A surface that mixes exposed hydrophobic side chains with charges of both signs poses an awkward problem: a binder must cover the greasy parts while giving each nearby charge either a partner or access to water. The site here, on a KH domain of human insulin-like growth factor 2 mRNA-binding protein 1, was such a surface, and the binder was an antibody Fv.

Target sequence: DIPLRLLVPTQYVGAIIGKEGATIRNITKQTQSKIDVHRKENAGAAEKAISVHSTPEGCSSACKMI

Starting heavy-chain and light-chain sequences: VH: QVQLVQSGAEVKKPGSSVKVSCKASGGTFDYQAISWVRQAPGQGLEYLGWIVIRLEYPKYNEKFKGRVTITADKSTSTAYMELSSLRSEDTAVYYCARDDDDDEKDDPLDYWGQGTMVTVSS VL: DVVMTQSPLSLPVTLGQPASISCRSSQSLVDSNGINLLYWFQQRPGQSPRRLIYKASNRDSGVPDRFSGSGSGTDFTLKISRVEAEDVGVYYCMQDLESPKTFGQGTKLEIK

A model of the two together, with the target as the first chain:
């Protein structure tokens, strides 16, 4: 497996996670990946870092779904 | 076997804050939410909000926004609920609960903690 | 918020007799897939709530078959075909269609 990091505008983080985690659960299941969202130390950051750990194919699929 | 173990009972004065913990164990479920629900003595159930522990991502019932803070420590699989500016009407048992995990039914509040009594009195 | 209204609020029942609890919502609980997002919980005295029924009519694992859920849209019913002593407690319906999740007031089932 390989790590992939993405930068996503902060306003979209909620949509990626979904109600009670439903959306991100679906993404992680379909792509067989582990996804983490990294909170920046400073409040109000314009973008958030997202880590995806999977096979190269899983990371590509997760990126497209995100 | 999924287990949710909560911190012990608390007695607080009005105007103070309380922080209740909920340690999750025994599952393989990474992206399920931990919810917080409270129950005043002799009363019904009231939903406070949820957090996905792994992502440290909370959401709140708007009724409590501003007084409730839900956090997590993903390294210990523990969720926390903090309620500030306590009033006597906040006296309640506070429960954490979790959705189903790893089956095709993604239904809410399947596993419940034992509850934490918080008493607010002068 | 979606308002959930239960009736009756107090339900004394003779052992072995049926019990029926009504739950009504202020709006339809049918999601975009036609699924009713309505749930039933039991809380025995001194215990945490336990989920009994998910998606209006499905029994959770380990729930006796004397419990059944029915209904659609805004009107739902929990039935116990033959009440046993262990069924004493408070029963809540809950909706999960709209945030925040909201519960009915509870129905206290007692043996008379």
């Amino acid at each position: 497996d390989i790590p992939l990091r993405l930068l996503v505008p902060t306003q979209y983080v909620g949509a990626i996670i979904g109600k009670e985690g439903a959306t991100i659960r679906n993404i992680t299941k379909q792509t067989q990946s582990k996804i983490d969202v990294h909170r920046k130390e400073n409040a109000g950051a314009a973008e958030k870092a997202i880590s995806v750990h999977s096979t190269p194919e899983g990371c590509s699929s997760a990126c497209k779904m995100i | 076997q999924v287990q949710l173990v909560q911190s012990g009972a608390e007695v607080k004065k009005p105007g103070s804050s309380v922080k209740v913990s909920c340690k999750a164990s025994g599952g393989t479920f990474d992206y399920q939410a931990i919810s917080w629900v409270r129950q005043a003595p002799g009363q019904g159930l009231e939903y406070l909000g949820w957090i996905v522990i792994r992502l440290e991502y909370p959401k709140y019932n708007e009724k409590f926004k501003g007084r409730v803070t839900i956090t997590a420590d993903k390294s210990t699989s523990t969720a926390y609920m903090e309620l500030s500016s306590l009033r006597s009407e906040d006296t309640a048992v506070y429960y954490c609960a979790r959705d189903d995990d790893d089956d095709e039914k993604d239904d809410p509040l399947d596993y419940w903690g034992q509850g934490t009594m918080v008493t607010v009195s002068s | 918020d979606v308002v959930m209204t239960q009736s009756p609020l107090s339900l004394p029942v003779t052992l072995g007799q049926p019990a029926s609890i009504s739950c009504r919502s202020s709006q339809s609980l049918v999601d975009s897939n036609g699924i009713n997002l309505l749930y039933w919980f039991q809380q025995r005295p001194g215990q945490s709530p336990r989920r009994l029924i998910y998606k209006a009519s499905n029994r959770d694992s380990g729930v006796p078959d004397r419990f059944s859920g029915s209904g659609s849209g805004t009107d739902f019913t929990l039935k116990i075909s033959r009440v046993e002593a262990e069924d004493v407690g408070v029963y809540y319906c809950m909706q999960d269609l709209e945030s925040p999740k909201t519960f009915g007031q509870g129905t206290k089932l007692e043996i008379k």

Numbering runs sequentially along each chain and follows no antibody scheme. The target offered hydrophobic Val13, Ile17, Ile24 and Ile35, basic Lys19, Arg25, Lys29 and Lys34, and acidic Glu20 and Asp36. The starting Fv met them with all three heavy-chain CDR loops and light-chain CDR-L3.

Each variant was made from, and compared with, the best design so far, called the reference. All structures and binding effects were computed, and would need experiments to confirm them.

## Variant 1: heavy-chain positions 30, 52 and 55

The heavy chain received glutamine in place of Asp30, phenylalanine in place of Val52 and isoleucine in place of Leu55. Asp30 had formed a salt bridge with target Lys34, Val52 had grazed target Glu20 and Gly21, and Leu55 had rested against target Ile17, Ile24 and Asp36.

Introducing these changes gave a decline in predicted binding. The variant could not be placed reliably on the target, so its contacts offered no explanation. A lost charge pair, crowding by the ring and altered branching were all possible causes.

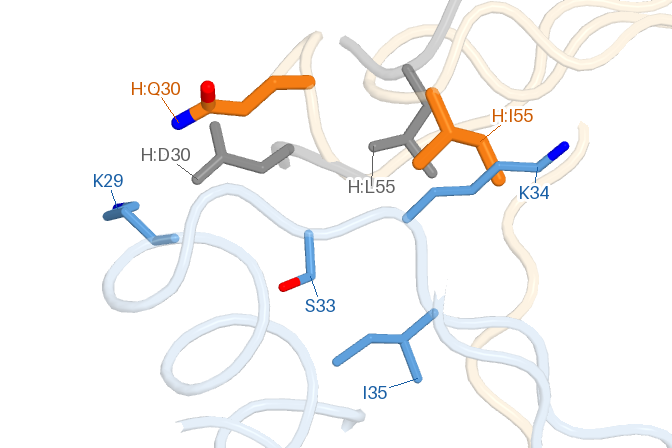
Isoleucine in place of heavy-chain Leu55 and glutamine in place of Asp30, with the old binder laid onto the new pose, old side chains gray, new ones orange, and target Lys29, Ser33, Lys34 and Ile35 blue. Dashes in these pictures mark polar contacts in a single prediction; the description keeps to bonds found in a majority of the models.

## Variant 2: heavy-chain position 103

Alanine went in place of heavy-chain Asp103, a CDR-H3 residue that had only brushed target Lys29.

Of the two designs, the better predicted binder was the reference. No dependable binding arrangement emerged for the variant, and so faint an original contact did not account for the loss.

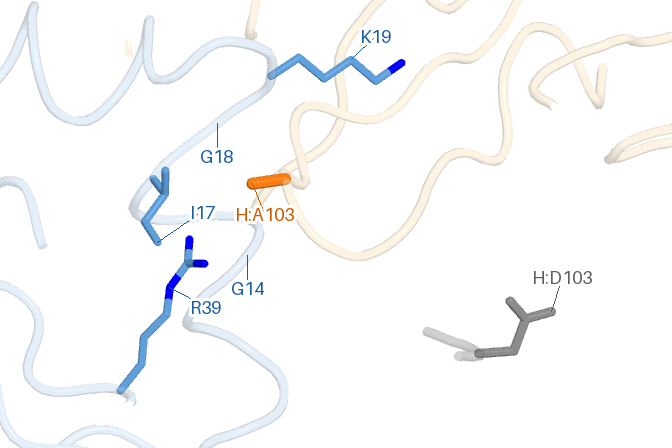
Alanine in place of heavy-chain Asp103, with the old binder laid onto the new pose and target Gly14, Ile17, Gly18, Lys19 and Arg39 drawn.

## Variant 3: heavy-chain position 99

Leucine went in place of heavy-chain Asp99, whose carboxylate had sat in CDR-H3 close to that of target Glu20.

When this change was applied, predicted binding went up, and the variant became the reference. Leu99 lay against target Arg25. Neighbouring carboxylates repel, so removing one was a likely source of the gain, although this comparison alone could not separate that relief from the new packing.

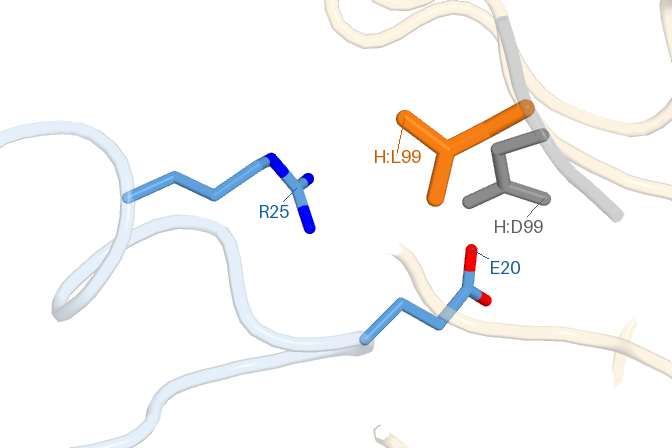
Leucine in place of heavy-chain Asp99, with target Glu20 and Arg25.

## Variant 4: heavy-chain position 31

Aspartate went in place of heavy-chain Tyr31 in CDR-H1. The tyrosine had nestled against target Ile24, Arg25, Thr28 and Ile35, hydrogen bonding through its backbone to Arg25 and through its side chain to the backbone of Ile35.

Once the change was made, the modelled interaction was undermined. Asp31 kept only the contacts with Arg25. Heavy-chain Arg54 gained contacts with target Lys34 and Ile35, and heavy-chain Glu56 with target Arg39, without making up the difference. A short, charged side chain was probably a poor cover for this largely hydrophobic patch.

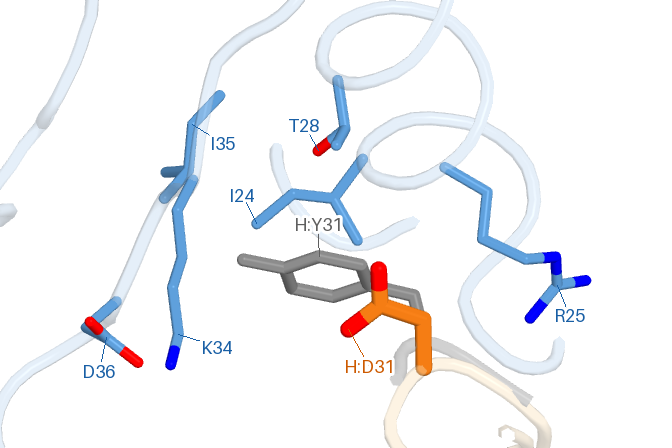
Aspartate in place of heavy-chain Tyr31, with target Ile24, Arg25, Thr28, Lys34, Ile35 and Asp36.

## Variant 5: heavy-chain position 103

Tryptophan went in place of heavy-chain Asp103, which had no persistent target contact in this reference.

The variant's predicted grip neither tightened nor loosened, and Asp103 stayed. Trp103 leaned on target Lys29, while heavy-chain Arg54, Glu56 and Tyr57 gained contacts with target Lys34, Lys40 and Arg39, respectively. Added contacts thus brought no clear benefit, and they left unexplained why tryptophan was tolerated when alanine, in the earlier reference, was not.

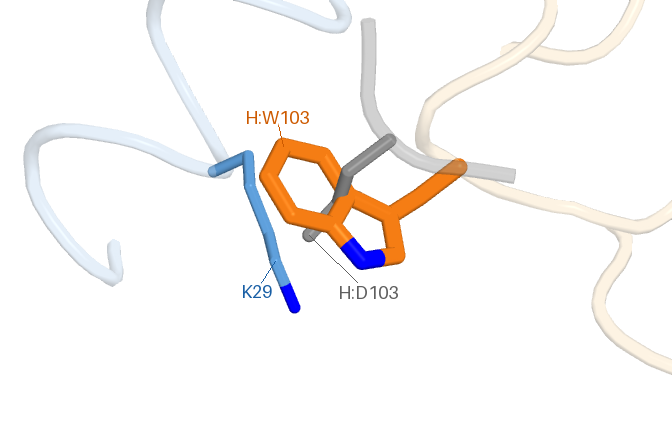
Tryptophan in place of heavy-chain Asp103, with target Lys29.

## Variant 6: heavy-chain positions 31, 50 and 99

The heavy chain took tryptophan in place of Tyr31, arginine in place of Trp50 and serine in place of Leu99. Tyr31 had covered the patch around target Ile24 and Ile35, Trp50 had lain against target Lys19 and Glu20, and Leu99 had touched target Arg25.

Together, the changes probably left the Fv binding far less tightly, according to the prediction, and were dropped. No trustworthy pose was found. A larger ring at position 31 may have fitted badly, or Arg50 may have been repelled by target Lys19, but no single change could be blamed.

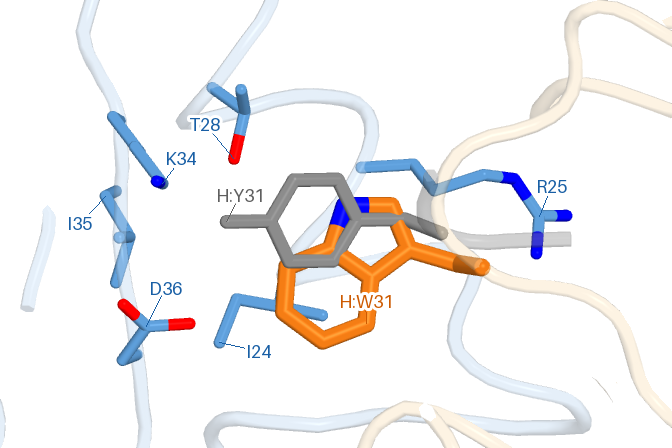
Tryptophan in place of heavy-chain Tyr31, with target Ile24, Arg25, Thr28, Lys34, Ile35 and Asp36.

## Variant 7: heavy-chain position 31

Glutamine went in place of heavy-chain Tyr31, which had combined ring packing with hydrogen bonds to target Arg25 and Ile35.

Introducing glutamine brought a decline in computed binding, so tyrosine remained. Gln31 preserved those hydrogen bonds and added one to target Thr28, but the packing was gone. New contacts from heavy-chain Tyr47, Arg54 and Leu55 did not compensate. Taken with the aspartate result, this suggested that hydrogen bonding could not substitute for the ring's broad nonpolar face.

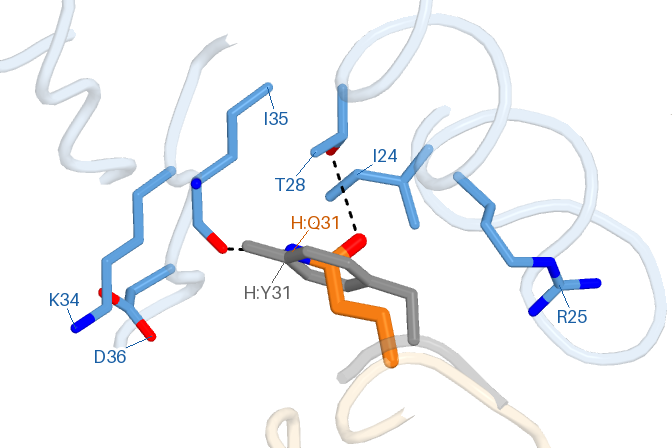
Glutamine in place of heavy-chain Tyr31, with target Ile24, Arg25, Thr28, Lys34, Ile35 and Asp36.

## Variant 8: heavy-chain position 33

Glycine went in place of heavy-chain Ala33, a CDR-H1 residue that had pressed against target Glu20.

Between variant and reference, the better binder was predicted to be the reference. Gly33 made a backbone-to-backbone hydrogen bond with Glu20, heavy-chain Ser35 and Tyr47 also bonded to that glutamate, and heavy-chain Trp50 reached target Ile17. These gains did not explain the decline. Losing the methyl group may have cost packing or loosened the loop, at least in this sequence background.

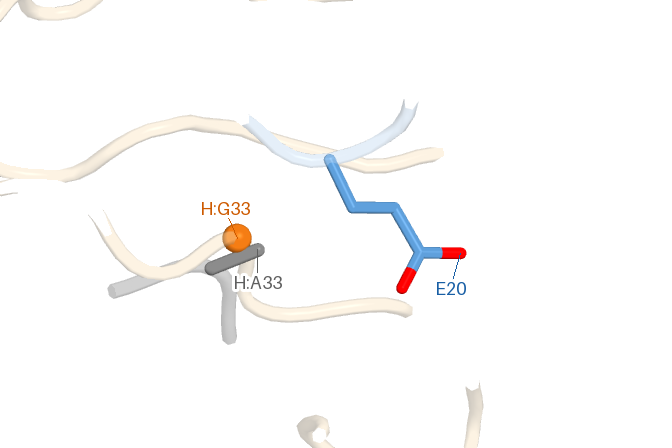
Glycine in place of heavy-chain Ala33, with target Glu20.

## Variant 9: heavy-chain positions 29, 32 and 107

The heavy chain received serine in place of Phe29, tyrosine in place of Gln32 and alanine in place of Asp107. Gln32 in CDR-H1 had rested on target Arg25, while the other two had made no lasting contact with the target.

With these changes applied, predicted binding went up slightly, and all three were carried forward. Tyr32 still lay on Arg25 and added a hydrogen bond to target Lys29, Ser29 skimmed Arg25, and Ala107 stayed out of steady contact. Light-chain Lys101 came close to the like charge of target Lys19. The new hydrogen bond might have helped, but the credit belonged to the set.

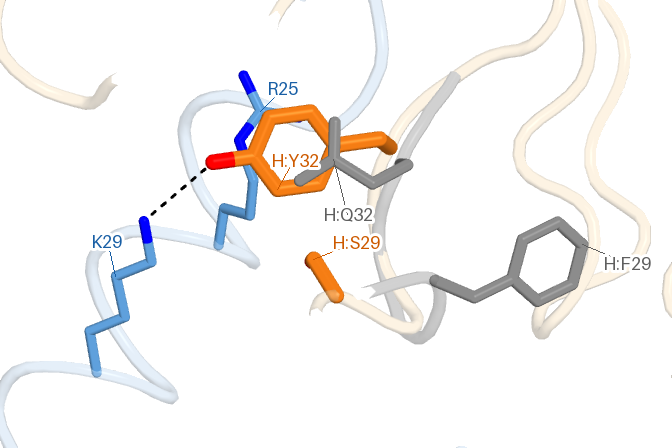
Tyrosine in place of heavy-chain Gln32 and serine in place of Phe29, with target Arg25 and Lys29.

## Variant 10: heavy-chain positions 29, 33 and 99

This heavy chain had aspartate in place of Ser29 and glycine in place of both Ala33 and Leu99. Ser29 had grazed target Arg25, Ala33 had sat against target Glu20, and Leu99 by now touched both only lightly.

Once the changes were made, the modelled interaction was about as strong as in the reference, which was retained. Asp29 settled against Arg25, Gly33 bonded to the backbone of Glu20, and Gly99 had no regular partner. Heavy-chain Tyr47 and Trp50 and light-chain Asp96 gained contacts. The earlier cost of Gly33 was apparently either offset or absent in this setting.

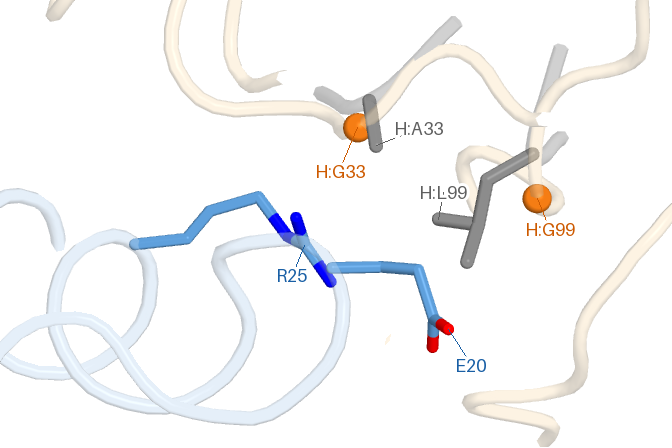
Glycine in place of heavy-chain Ala33 and Leu99, with target Glu20 and Arg25.

## Variant 11: heavy-chain positions 32, 33 and 99

Glycine again went in place of heavy-chain Ala33 and Leu99, both near target Glu20, now with glutamine in place of heavy-chain Tyr32, which had engaged target Arg25 and Lys29.

The computed grip grew neither tighter nor looser, and the reference stood. Gln32 kept the packing on Arg25 but lacked the bond to Lys29. Gly33 again bonded to the Glu20 backbone, the heavy-chain Tyr47 and Trp50 contacts reappeared, and heavy-chain Asp30 paired with target Lys34. Gains and losses may have balanced, or the Lys29 bond may have mattered little.

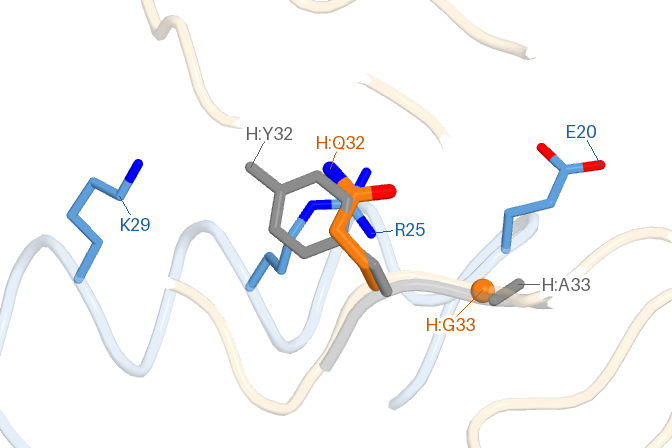
Glutamine in place of heavy-chain Tyr32 and glycine in place of Ala33, with target Glu20, Arg25 and Lys29.

## Variant 12: heavy-chain position 32

Arginine went in place of heavy-chain Tyr32, which had lain along target Arg25 and hydrogen bonded to target Lys29.

By the prediction, this probably left the Fv binding slightly more tightly, and the variant became the reference. Arg32 lost the Lys29 bond and lay against Arg25 despite their shared charge, while heavy-chain Ala33 gained a backbone-to-backbone hydrogen bond with target Glu20. Arginines can stack, especially with acidic groups nearby, so such packing or a small loop adjustment may have outweighed the repulsion.

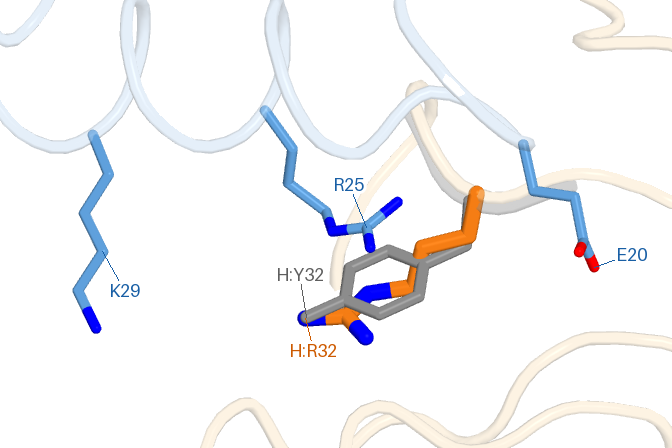
Arginine in place of heavy-chain Tyr32, with target Glu20, Arg25 and Lys29.

## Variant 13: heavy-chain position 99

The sole change was glycine in place of heavy-chain Leu99, which had been in glancing contact with target Glu20 and Arg25.

Introducing glycine produced no real shift in predicted binding, and leucine was kept. Gly99 made no stable contact, the heavy-chain Asp30 salt bridge to target Lys34 returned, and heavy-chain Ala33 lost its backbone bond to Glu20. The leucine side chain itself therefore seemed to contribute little.

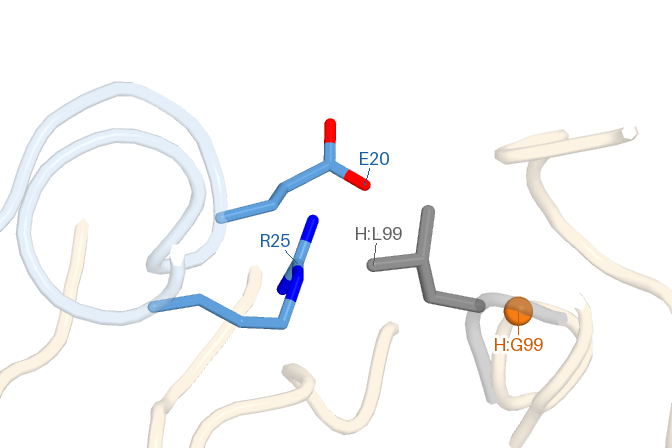
Glycine in place of heavy-chain Leu99, with target Glu20 and Arg25.

## Variant 14: heavy-chain position 99

Aspartate went in place of heavy-chain Leu99, restoring the starting residue where leucine had just reached target Glu20 and Arg25.

Of the two, the reference was the better binder in the prediction. Asp99 again sat near the negative charge of Glu20. Heavy-chain Asp30, Arg54 and Asp103 gained contacts, while heavy-chain Ala33 lost its backbone bond and Tyr57 its contact with target Val13. Since glycine was tolerated and aspartate was not, the original gain most likely came from removing repulsion.

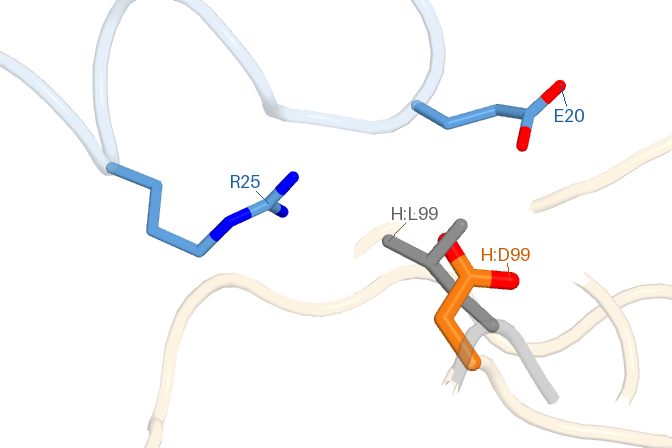
Aspartate in place of heavy-chain Leu99, with target Glu20 and Arg25.

## The resulting design

Variant 12 was best overall and was predicted to bind far better than the start, with moderate confidence in its modelled interface. Its heavy chain carried serine in place of Phe29, arginine in place of Gln32, leucine in place of Asp99 and alanine in place of Asp107.

Final sequences: VH: QVQLVQSGAEVKKPGSSVKVSCKASGGTSDYRAISWVRQAPGQGLEYLGWIVIRLEYPKYNEKFKGRVTITADKSTSTAYMELSSLRSEDTAVYYCARLDDDDEKDAPLDYWGQGTMVTVSS VL: DVVMTQSPLSLPVTLGQPASISCRSSQSLVDSNGINLLYWFQQRPGQSPRRLIYKASNRDSGVPDRFSGSGSGTDFTLKISRVEAEDVGVYYCMQDLESPKTFGQGTKLEIK

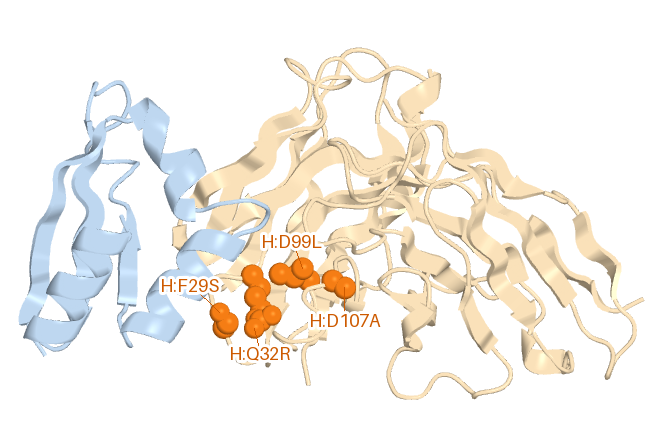
The whole final complex, with the target pale blue, the binder pale orange and side chains that differ from the start as orange spheres.

## What this target wanted

The predictions favored tyrosine at heavy-chain position 31, covering target Ile24, Arg25, Thr28 and Ile35 while bonding to the Ile35 backbone. At heavy-chain position 99 they favored an uncharged residue, with leucine and glycine about equal. Heavy-chain position 32 suited a side chain able to lie along target Arg25, arginine slightly more than tyrosine, and alanine was the safer choice at position 33.

Other contacts in the final model were never tested singly. Heavy-chain Leu55 and Tyr57 covered the hydrophobic surface around target Ile17, and heavy-chain Trp50 lay against target Lys19 and Glu20. Salt bridges joined heavy-chain Arg54 and Asp106 to target Asp36 and Arg25, and light-chain Asp96 and Lys101 to target Lys19 and Glu20, respectively.

Heavy-chain Asp103 ended up paired with target Lys29, and at that position tryptophan had been tolerated while alanine had not. Above all, the predictions argued against a negative charge at heavy-chain position 99, beside target Glu20, and against trading the ring of heavy-chain Tyr31 for a smaller polar side chain, even one that kept its hydrogen bonds.